Scientist: This site on the CZB domain-containing protein from Phaeovulum mixes greasy and aromatic side chains with charged ones, mostly along helices. How can a 66-residue minibinder cover the former without stranding the latter?

The target is: MFHNRKHDRISLAIDAHGSWRLALRRAITTGKMGKSVQNVADSHACILGAWLHGPEIDAAIRDTPAFRLIDRLHDEFHQASGEIAQLVEHGRLAEAEALLAGDWLAKSNCLLEALENWRGELGPARGAR

The starting binder is: QSLMEMSEEELDELMEEVEENQEEFAEEYREEFPGVPEATVQADLAHMKKMARAMRSFIRGLQAAQ

Structure prediction before any mutation:
Amino acid sequence: MFHNRKHDRISLAIDAHGSWRLALRRAITTGKMGKSVQNVADSHACILGAWLHGPEIDAAIRDTPAFRLIDRLHDEFHQASGEIAQLVEHGRLAEAEALLAGDWLAKSNCLLEALENWRGELGPARGAR
Amino acid sequence: QSLMEMSEEELDELMEEVEENQEEFAEEYREEFPGVPEATVQADLAHMKKMARAMRSFIRGLQAAQ
Repeated sequence: MFHNRKHDRISLAIDAHGSWRLALRRAITTGKMGKSVQNVADSHACILGAWLHGPEIDAAIRDTPAFRLIDRLHDEFHQASGEIAQLVEHGRLAEAEALLAGDWLAKSNCLLEALENWRGELGPARGAR
Repeated sequence: QSLMEMSEEELDELMEEVEENQEEFAEEYREEFPGVPEATVQADLAHMKKMARAMRSFIRGLQAAQ
């Protein structure tokens, strides 16, 4: 967690998924979660999730396959994060580390690639055009 | 606070701050987690930077589309 400098804006942009890996690493290392399992698993509770489901995004964009892919991958990312959090709460730290290095990382990378490749392109034939 | 209200200049400034403070972030990480191997420290920080970059790309794309 990097938060004692000029980092409020950095924290907002990074909190989406970057700080999750560091937060989960901290929880595995200390054996203690900073947030409840339910909060960690809730894709609507993070800044990206609140934004994805908020009023600022046009319905036409929200209803595209590309946006729905990001939404689904984001949900899967939070499910994997919640599984790690639950293992930490039950003291199963080696299993939590295995998920962080395996399934969680795979899901995080899928989400990362979808975000990186999303160019805001609404094909000229969205649907039937 | 709204990510759709950030200007292109603000997003660029945010990424510059992430890049300019990379070694400082690494030192803070090492102090908090002294038993974690250096390769893991660097991999975790690299993942953080990739996600920040992907977030910036996504925000810019949404701003252009709306």

Colleague: Every structure and outcome here comes from a model, not from measurement. Each variant is compared with the baseline, the best design so far.

Scientist: Binder His47, on helix 2, touches target Arg21 and Trp104 and hydrogen-bonds to Ser108. Does H47F undermine what the baseline does well?

Colleague: No, it is predicted to keep pace. Phenylalanine loses the hydrogen bond but adds contact with target Leu105 and Leu112, plausibly an even trade. The baseline stays.

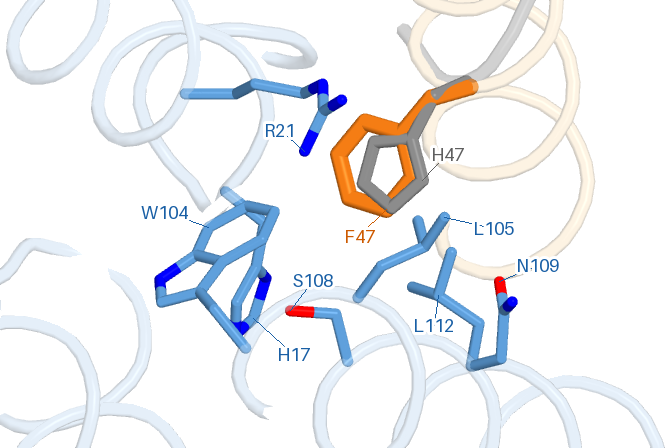
H47F near target Arg21, Trp104 and Ser108, with the old side chain gray, the new one orange and target residues blue. In every panel, a dashed line is a polar contact in that particular model; the text follows the consensus of the predictions, so the two can differ.

Scientist: Binder Thr40 grazes target Arg25, binder Asp44 forms salt bridges with target Arg21 and Arg25, and binder Phe58 nestles among target Trp51, Leu52, Phe67, Ile70, Leu115 and Trp118. Does T40Q+D44L+F58V weaken or strengthen binding?

Colleague: It greatly weakens predicted binding, and no reliable pose emerges. Removing a charge and a large ring together is probably too much, though the blame can't be divided.

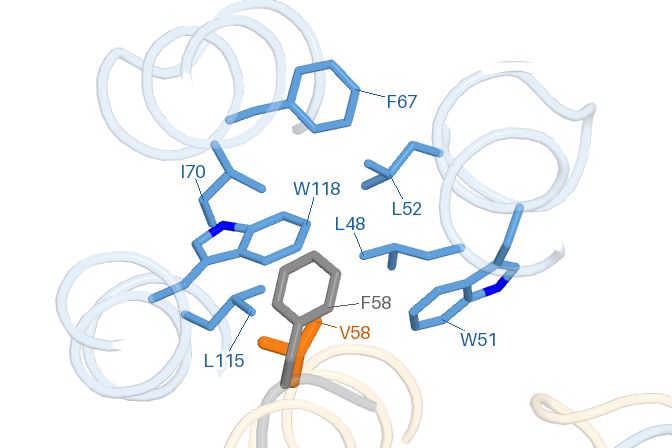
F58V with target Trp51, Phe67, Leu115 and Trp118.

Scientist: Binder Leu3, in the opening loop, touches target Trp51, and binder Met55 meets target Ala16 and Leu48. Is the L3I+M55L variant going to bind worse?

Colleague: No, far better by prediction, and it becomes the baseline. Binder Ile3 adds target Ile10 and a backbone hydrogen bond to Glu56, while binder Leu55 meets target Ile14, Leu48 and Leu115. The branched side chains may fit these greasy surfaces more snugly, but neither is tested alone.

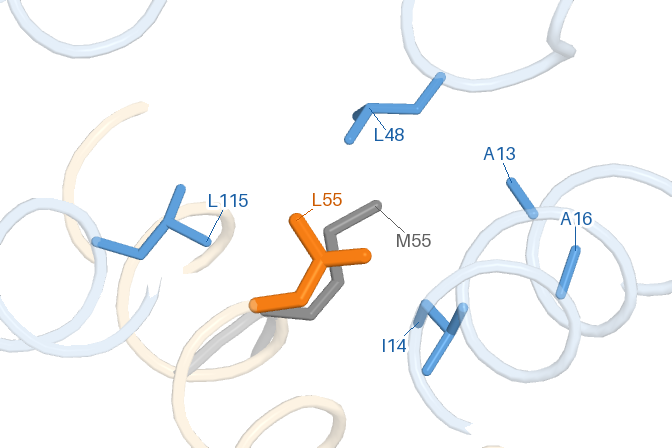
M55L with target Ile14, Ala16, Leu48 and Leu115.

Scientist: Binder Gln22, on helix 1, only brushes target Asp15, Gly18 and Ser19. Is Q22M neutral?

Colleague: No, it is predicted to be highly detrimental. Methionine finds no lasting contact, the pose shifts, and binder Leu14 and Val18 each lose a partner. Such slight original contacts don't explain so large an effect.

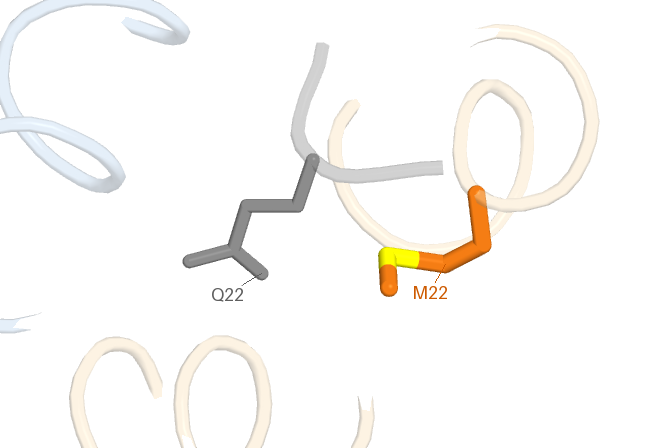
Q22M, with the old binder overlaid on the new pose and no target residue close enough to draw.

Scientist: Binder Leu14 rests against target Ile10 and Ser11. Explain what L14I does.

Colleague: It severely impairs modelled binding. Isoleucine holds no steady contact, and binder Val18 loses its partners too. Branching next to the backbone may spoil the fit of helix 1 here.

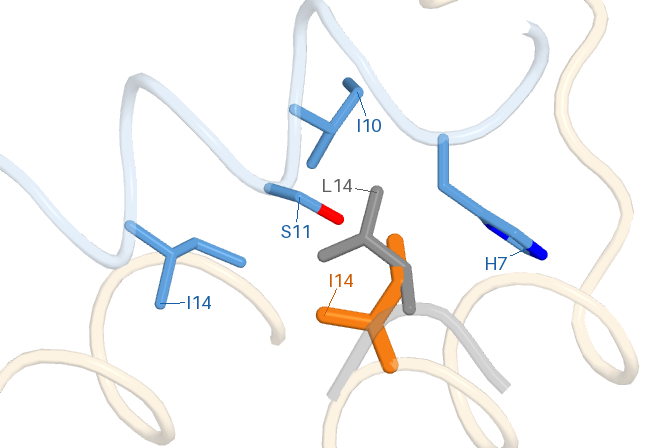
L14I with target His7, Ile10, Ser11 and Ile14.

Scientist: Binder Val18 lies against target Ile14 and Asp15. Does V18I undermine the baseline?

Colleague: Yes, the prediction is worse. The larger side chain settles on nothing, and binder Ser2 loses its hydrogen bond to target Glu56. Perhaps the extra carbon fits poorly with its present neighbours.

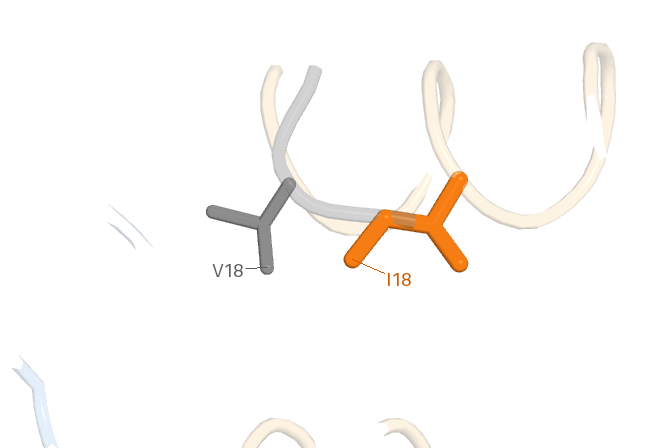
V18I, with the old binder overlaid on the new pose and no target residue near enough to show.

Scientist: Binder His47 still bonds to target Ser108, binder Met48 covers target Gly18, Ser19 and Leu22, and binder Leu55 meets target Ile14, Leu48 and Leu115. Does H47F+M48Q+L55M weaken or strengthen binding?

Colleague: It sharply weakens predicted binding, and the pose moves. Binder Gln48 only skims the surface, and binder Met55 gives up target Ile14 and Leu115. H47F was tolerated earlier, so suspicion falls on the other two mutations.

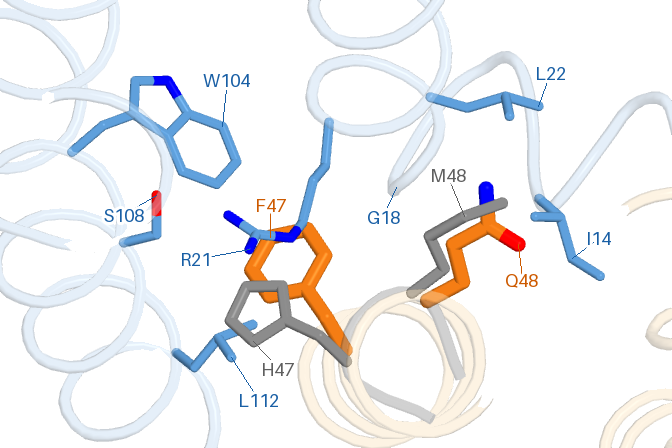
H47F and M48Q with target Gly18, Arg21, Leu22 and Trp104.

Scientist: Binder Val18 touches target Ile14 and Asp15, and binder Phe33, in the connecting loop, touches target Thr29 and Thr30. Will V18T+F33M bind worse?

Colleague: No, about equally in the model, so the baseline stays. Binder Thr18 meets target Ser11 and Ile14, and binder Met33 meets target Arg26 and Thr29. Threonine's valine-like shape may help preserve the fit.

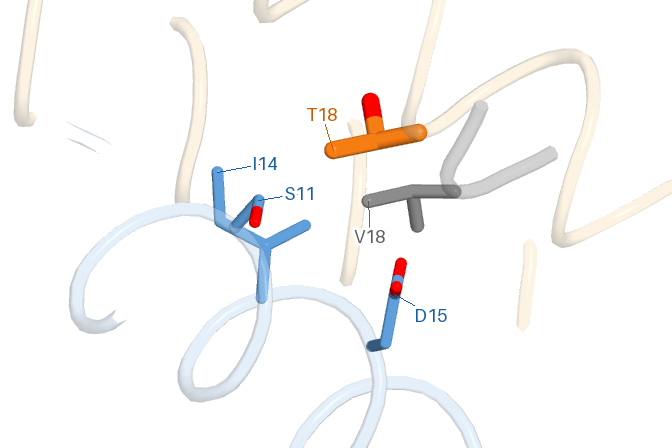
V18T with target Ser11, Ile14 and Asp15.

Scientist: Is Q22V+L55V neutral, given binder Gln22's faint contact around target Gly18 and binder Leu55's hold on target Ile14, Leu48 and Leu115?

Colleague: No, it is computed to be detrimental. Binder Val22 has no stable partner, and binder Val55 keeps only target Ile14. Valine seems too short to span that patch, although either mutation could contribute.

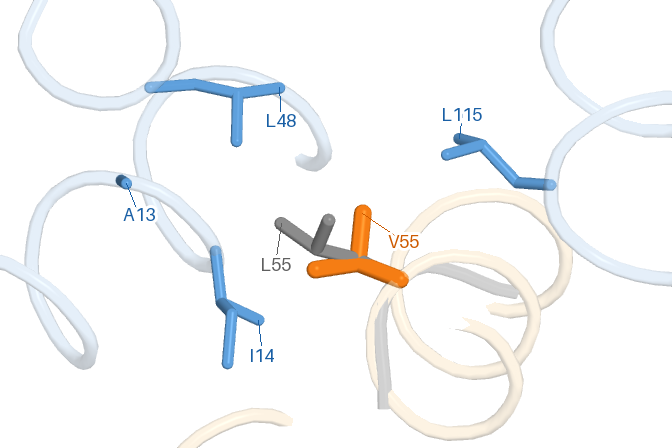
L55V with target Ile14, Leu48 and Leu115.

Scientist: Binder Val18 touches target Ile14 and Asp15, binder Gln22 brushes target Asp15, Gly18 and Ser19, and binder Phe25 lies over target Ser19, Leu22 and Ala23. Explain what V18I+Q22M+F25K does.

Colleague: It enhances predicted binding and becomes the baseline. Binder Lys25 forms a salt bridge with target Asp15 and a hydrogen bond to Ser19. Binder Ile18 keeps valine's partners, and binder Met22 rests on target Gly18. Both of those mutations hurt alone, so lysine may position helix 1 to accommodate them, but F25K is never isolated.

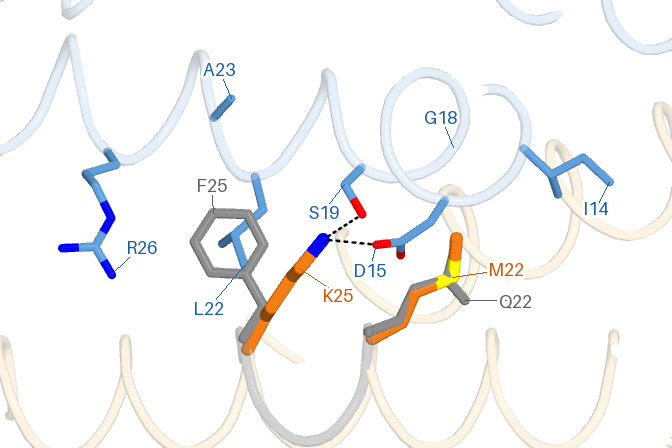
F25K and Q22M with target Asp15, Gly18, Ser19 and Leu22.

Scientist: Binder Phe58 fills the hollow lined by target Trp51, Leu52, Phe67, Ile70, Leu115 and Trp118. Does F58V alone undermine the baseline?

Colleague: Yes, it undermines predicted binding. Valine reaches only target Leu115 and Trp118, probably leaving the hollow underfilled. That fits the earlier triple mutation containing F58V.

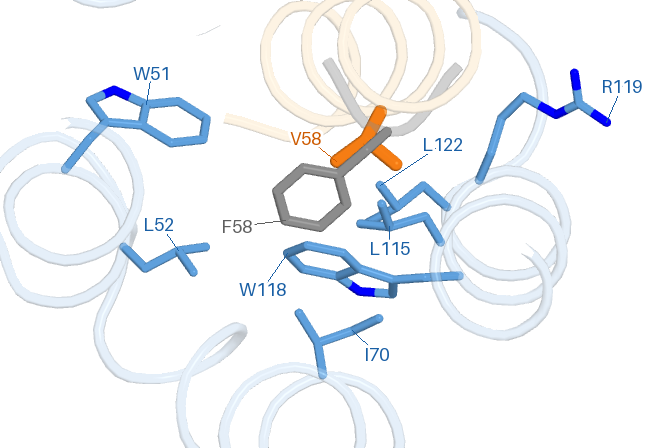
F58V with target Trp51, Leu52, Leu115 and Trp118.

Scientist: Binder Ala54 sits against target Leu112, Leu115 and Glu116. Does A54L weaken or strengthen binding?

Colleague: It weakens it greatly in the model. Leucine has the same partners, but binder His47 loses target Leu105 and binder Met51 loses target Ser108. The added bulk probably wedges helix 2 away.

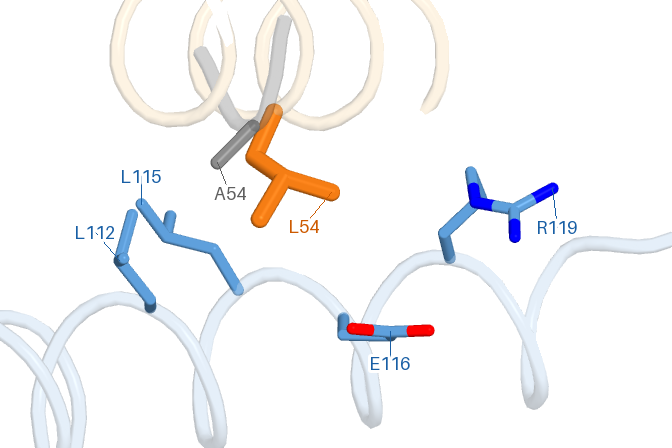
A54L with target Leu112, Leu115 and Glu116.

Scientist: Binder Ala65, at the end of helix 2, just reaches target Ile61, Trp118 and Gly120. Is A65I going to bind worse?

Colleague: No, it is expected to bind about equally, and isn't kept. Isoleucine contacts target Ile61, Trp118 and Arg126. This edge seems to have room for bulk without rewarding it.

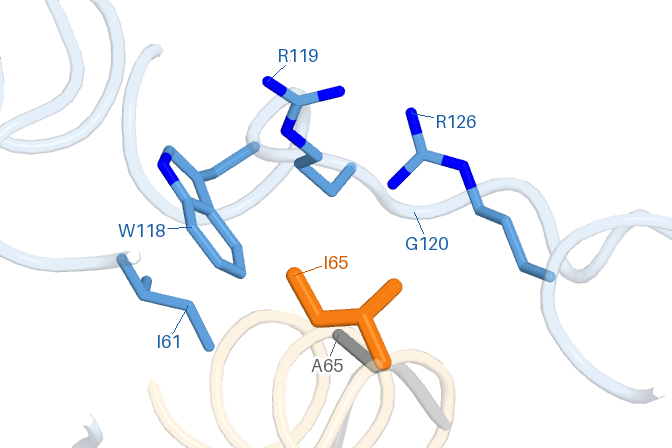
A65I with target Ile61, Trp118 and Arg126.

Scientist: Binder Tyr29 touches target Leu22, Arg25 and Arg26 and hydrogen-bonds to Thr29. Binder Ala54 faces target Leu112, Leu115 and Glu116, and binder Gln66 bonds to the backbone of target Glu56 and Asp58. Is Y29F+A54L+Q66L neutral?

Colleague: No, the prediction is detrimental. Binder Phe29 keeps its neighbours but loses the hydrogen bond, and binder Leu66 retains only target Ile61. Binder Leu54 keeps alanine's partners. Since A54L hurts alone, the cost of the lost hydrogen bonds is unclear.

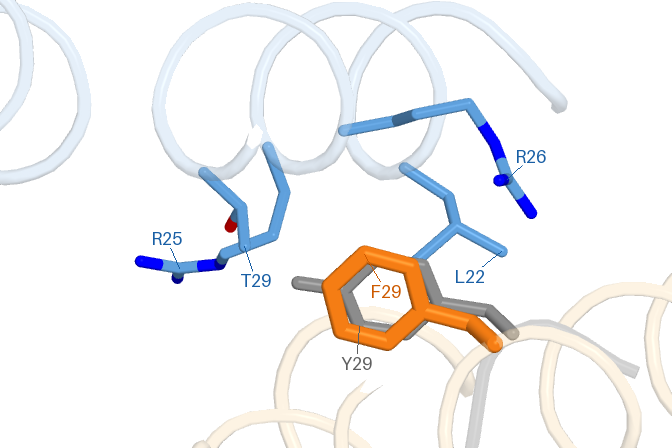
Y29F with target Leu22, Arg25, Arg26 and Thr29.

Scientist: Binder Met15 touches target Ile14. Explain what M15H does.

Colleague: It leaves predicted binding about unchanged, so the baseline stands. Histidine has no consistent partner, suggesting that methionine's contact matters little.

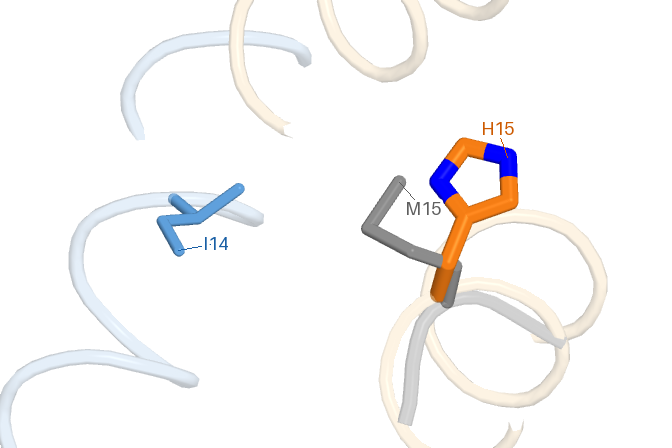
M15H with target Ile14.

Scientist: Binder Ala52 is only marginally in touch with target Ile14. Does A52K undermine the baseline?

Colleague: No, it keeps pace in the model, without being adopted. Lysine makes no steady contact and presumably points into solvent.

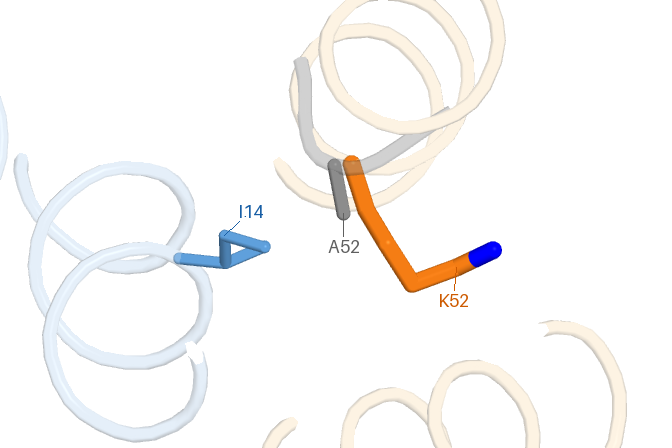
A52K with target Ile14.

Scientist: Binder Met51 contacts target Gly18, Ser108, Leu111 and Leu112. Does M51S weaken or strengthen binding?

Colleague: It strengthens predicted binding and becomes the baseline. Serine touches only target Leu112, but binder Lys50 gains a hydrogen bond to target Asn109, binder Leu55 reaches target His17, and binder Ser57 meets target Glu116. A smaller residue may let helix 2 seat better.

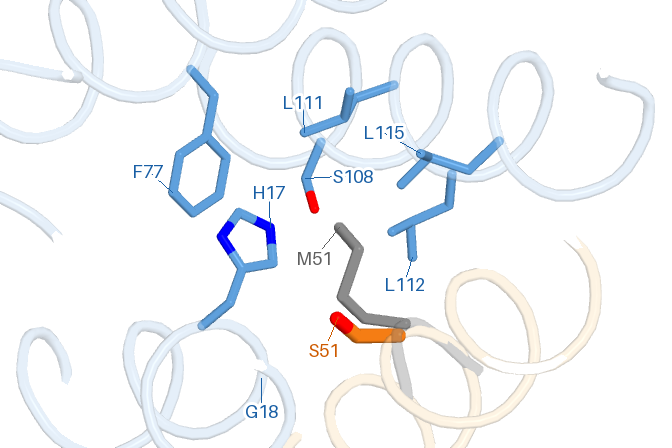
M51S with target His17, Gly18, Ser108 and Leu112.

Scientist: Binder Ile3 touches target Ile10, binder Phe33 touches target Thr29 and Thr30, and binder Ala65 touches target Trp118. Will I3L+F33L+A65L bind worse?

Colleague: Yes, far worse by prediction. Binder Leu3 adds target Trp51, binder Leu33 swaps target Thr30 for Arg26, and binder Leu65 adds target Ile61. However, binder Ile18, Met22 and Lys25 each lose an interaction, so helix 1 may be unsettled. No single mutation can be blamed.

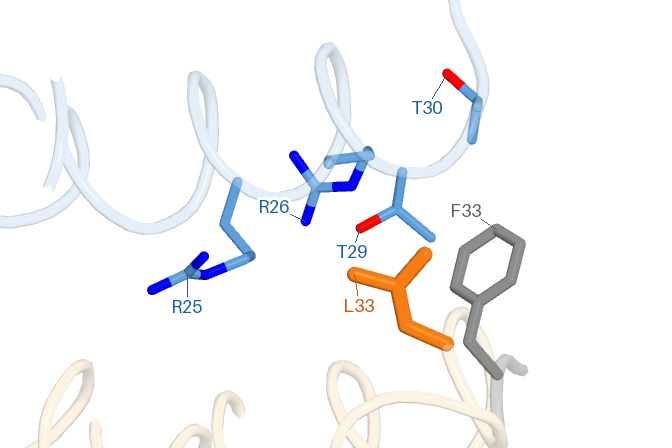
F33L with target Arg26, Thr29 and Thr30.

Scientist: Which design comes out best, and what does this target want?

Colleague: The best carries L3I+V18I+Q22M+F25K+M51S+M55L. Its modelled interface is confident, and it is predicted to bind far better than the start.

Its sequence is: QSIMEMSEEELDELMEEIEENMEEKAEEYREEFPGVPEATVQADLAHMKKSARALRSFIRGLQAAQ

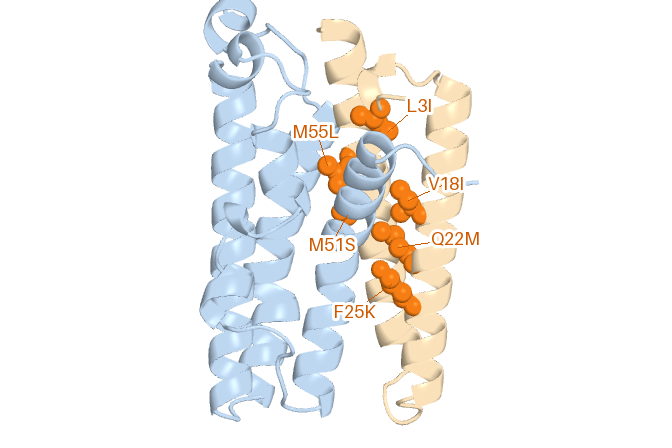
The final complex, with the target pale blue, the binder pale orange and side chains that differ from the start as orange spheres.

Colleague: On binder helix 2, the predictions favor a large aromatic at 58 for the hollow around target Trp51 and Trp118, and leucine at 55 spanning target Ile14, Leu48 and Leu115. They prefer small residues at 51 and 54, facing target Leu112.

On helix 1, they favor leucine at 14, and Ile18, Met22 and Lys25 as a set, with the lysine pairing with target Asp15. The best design also keeps binder Ile3 and Met48 on nonpolar partners, binder Asp44 between target Arg21 and Arg25, and hydrogen bonds from binder Tyr29 and Gln66, though none is tested alone. Binder positions 15, 47, 52 and 65 each tolerate a substitution.

The predictions argue against bulk at 54, shrinking 58, isoleucine at 14, and introducing Ile18 or Met22 by itself.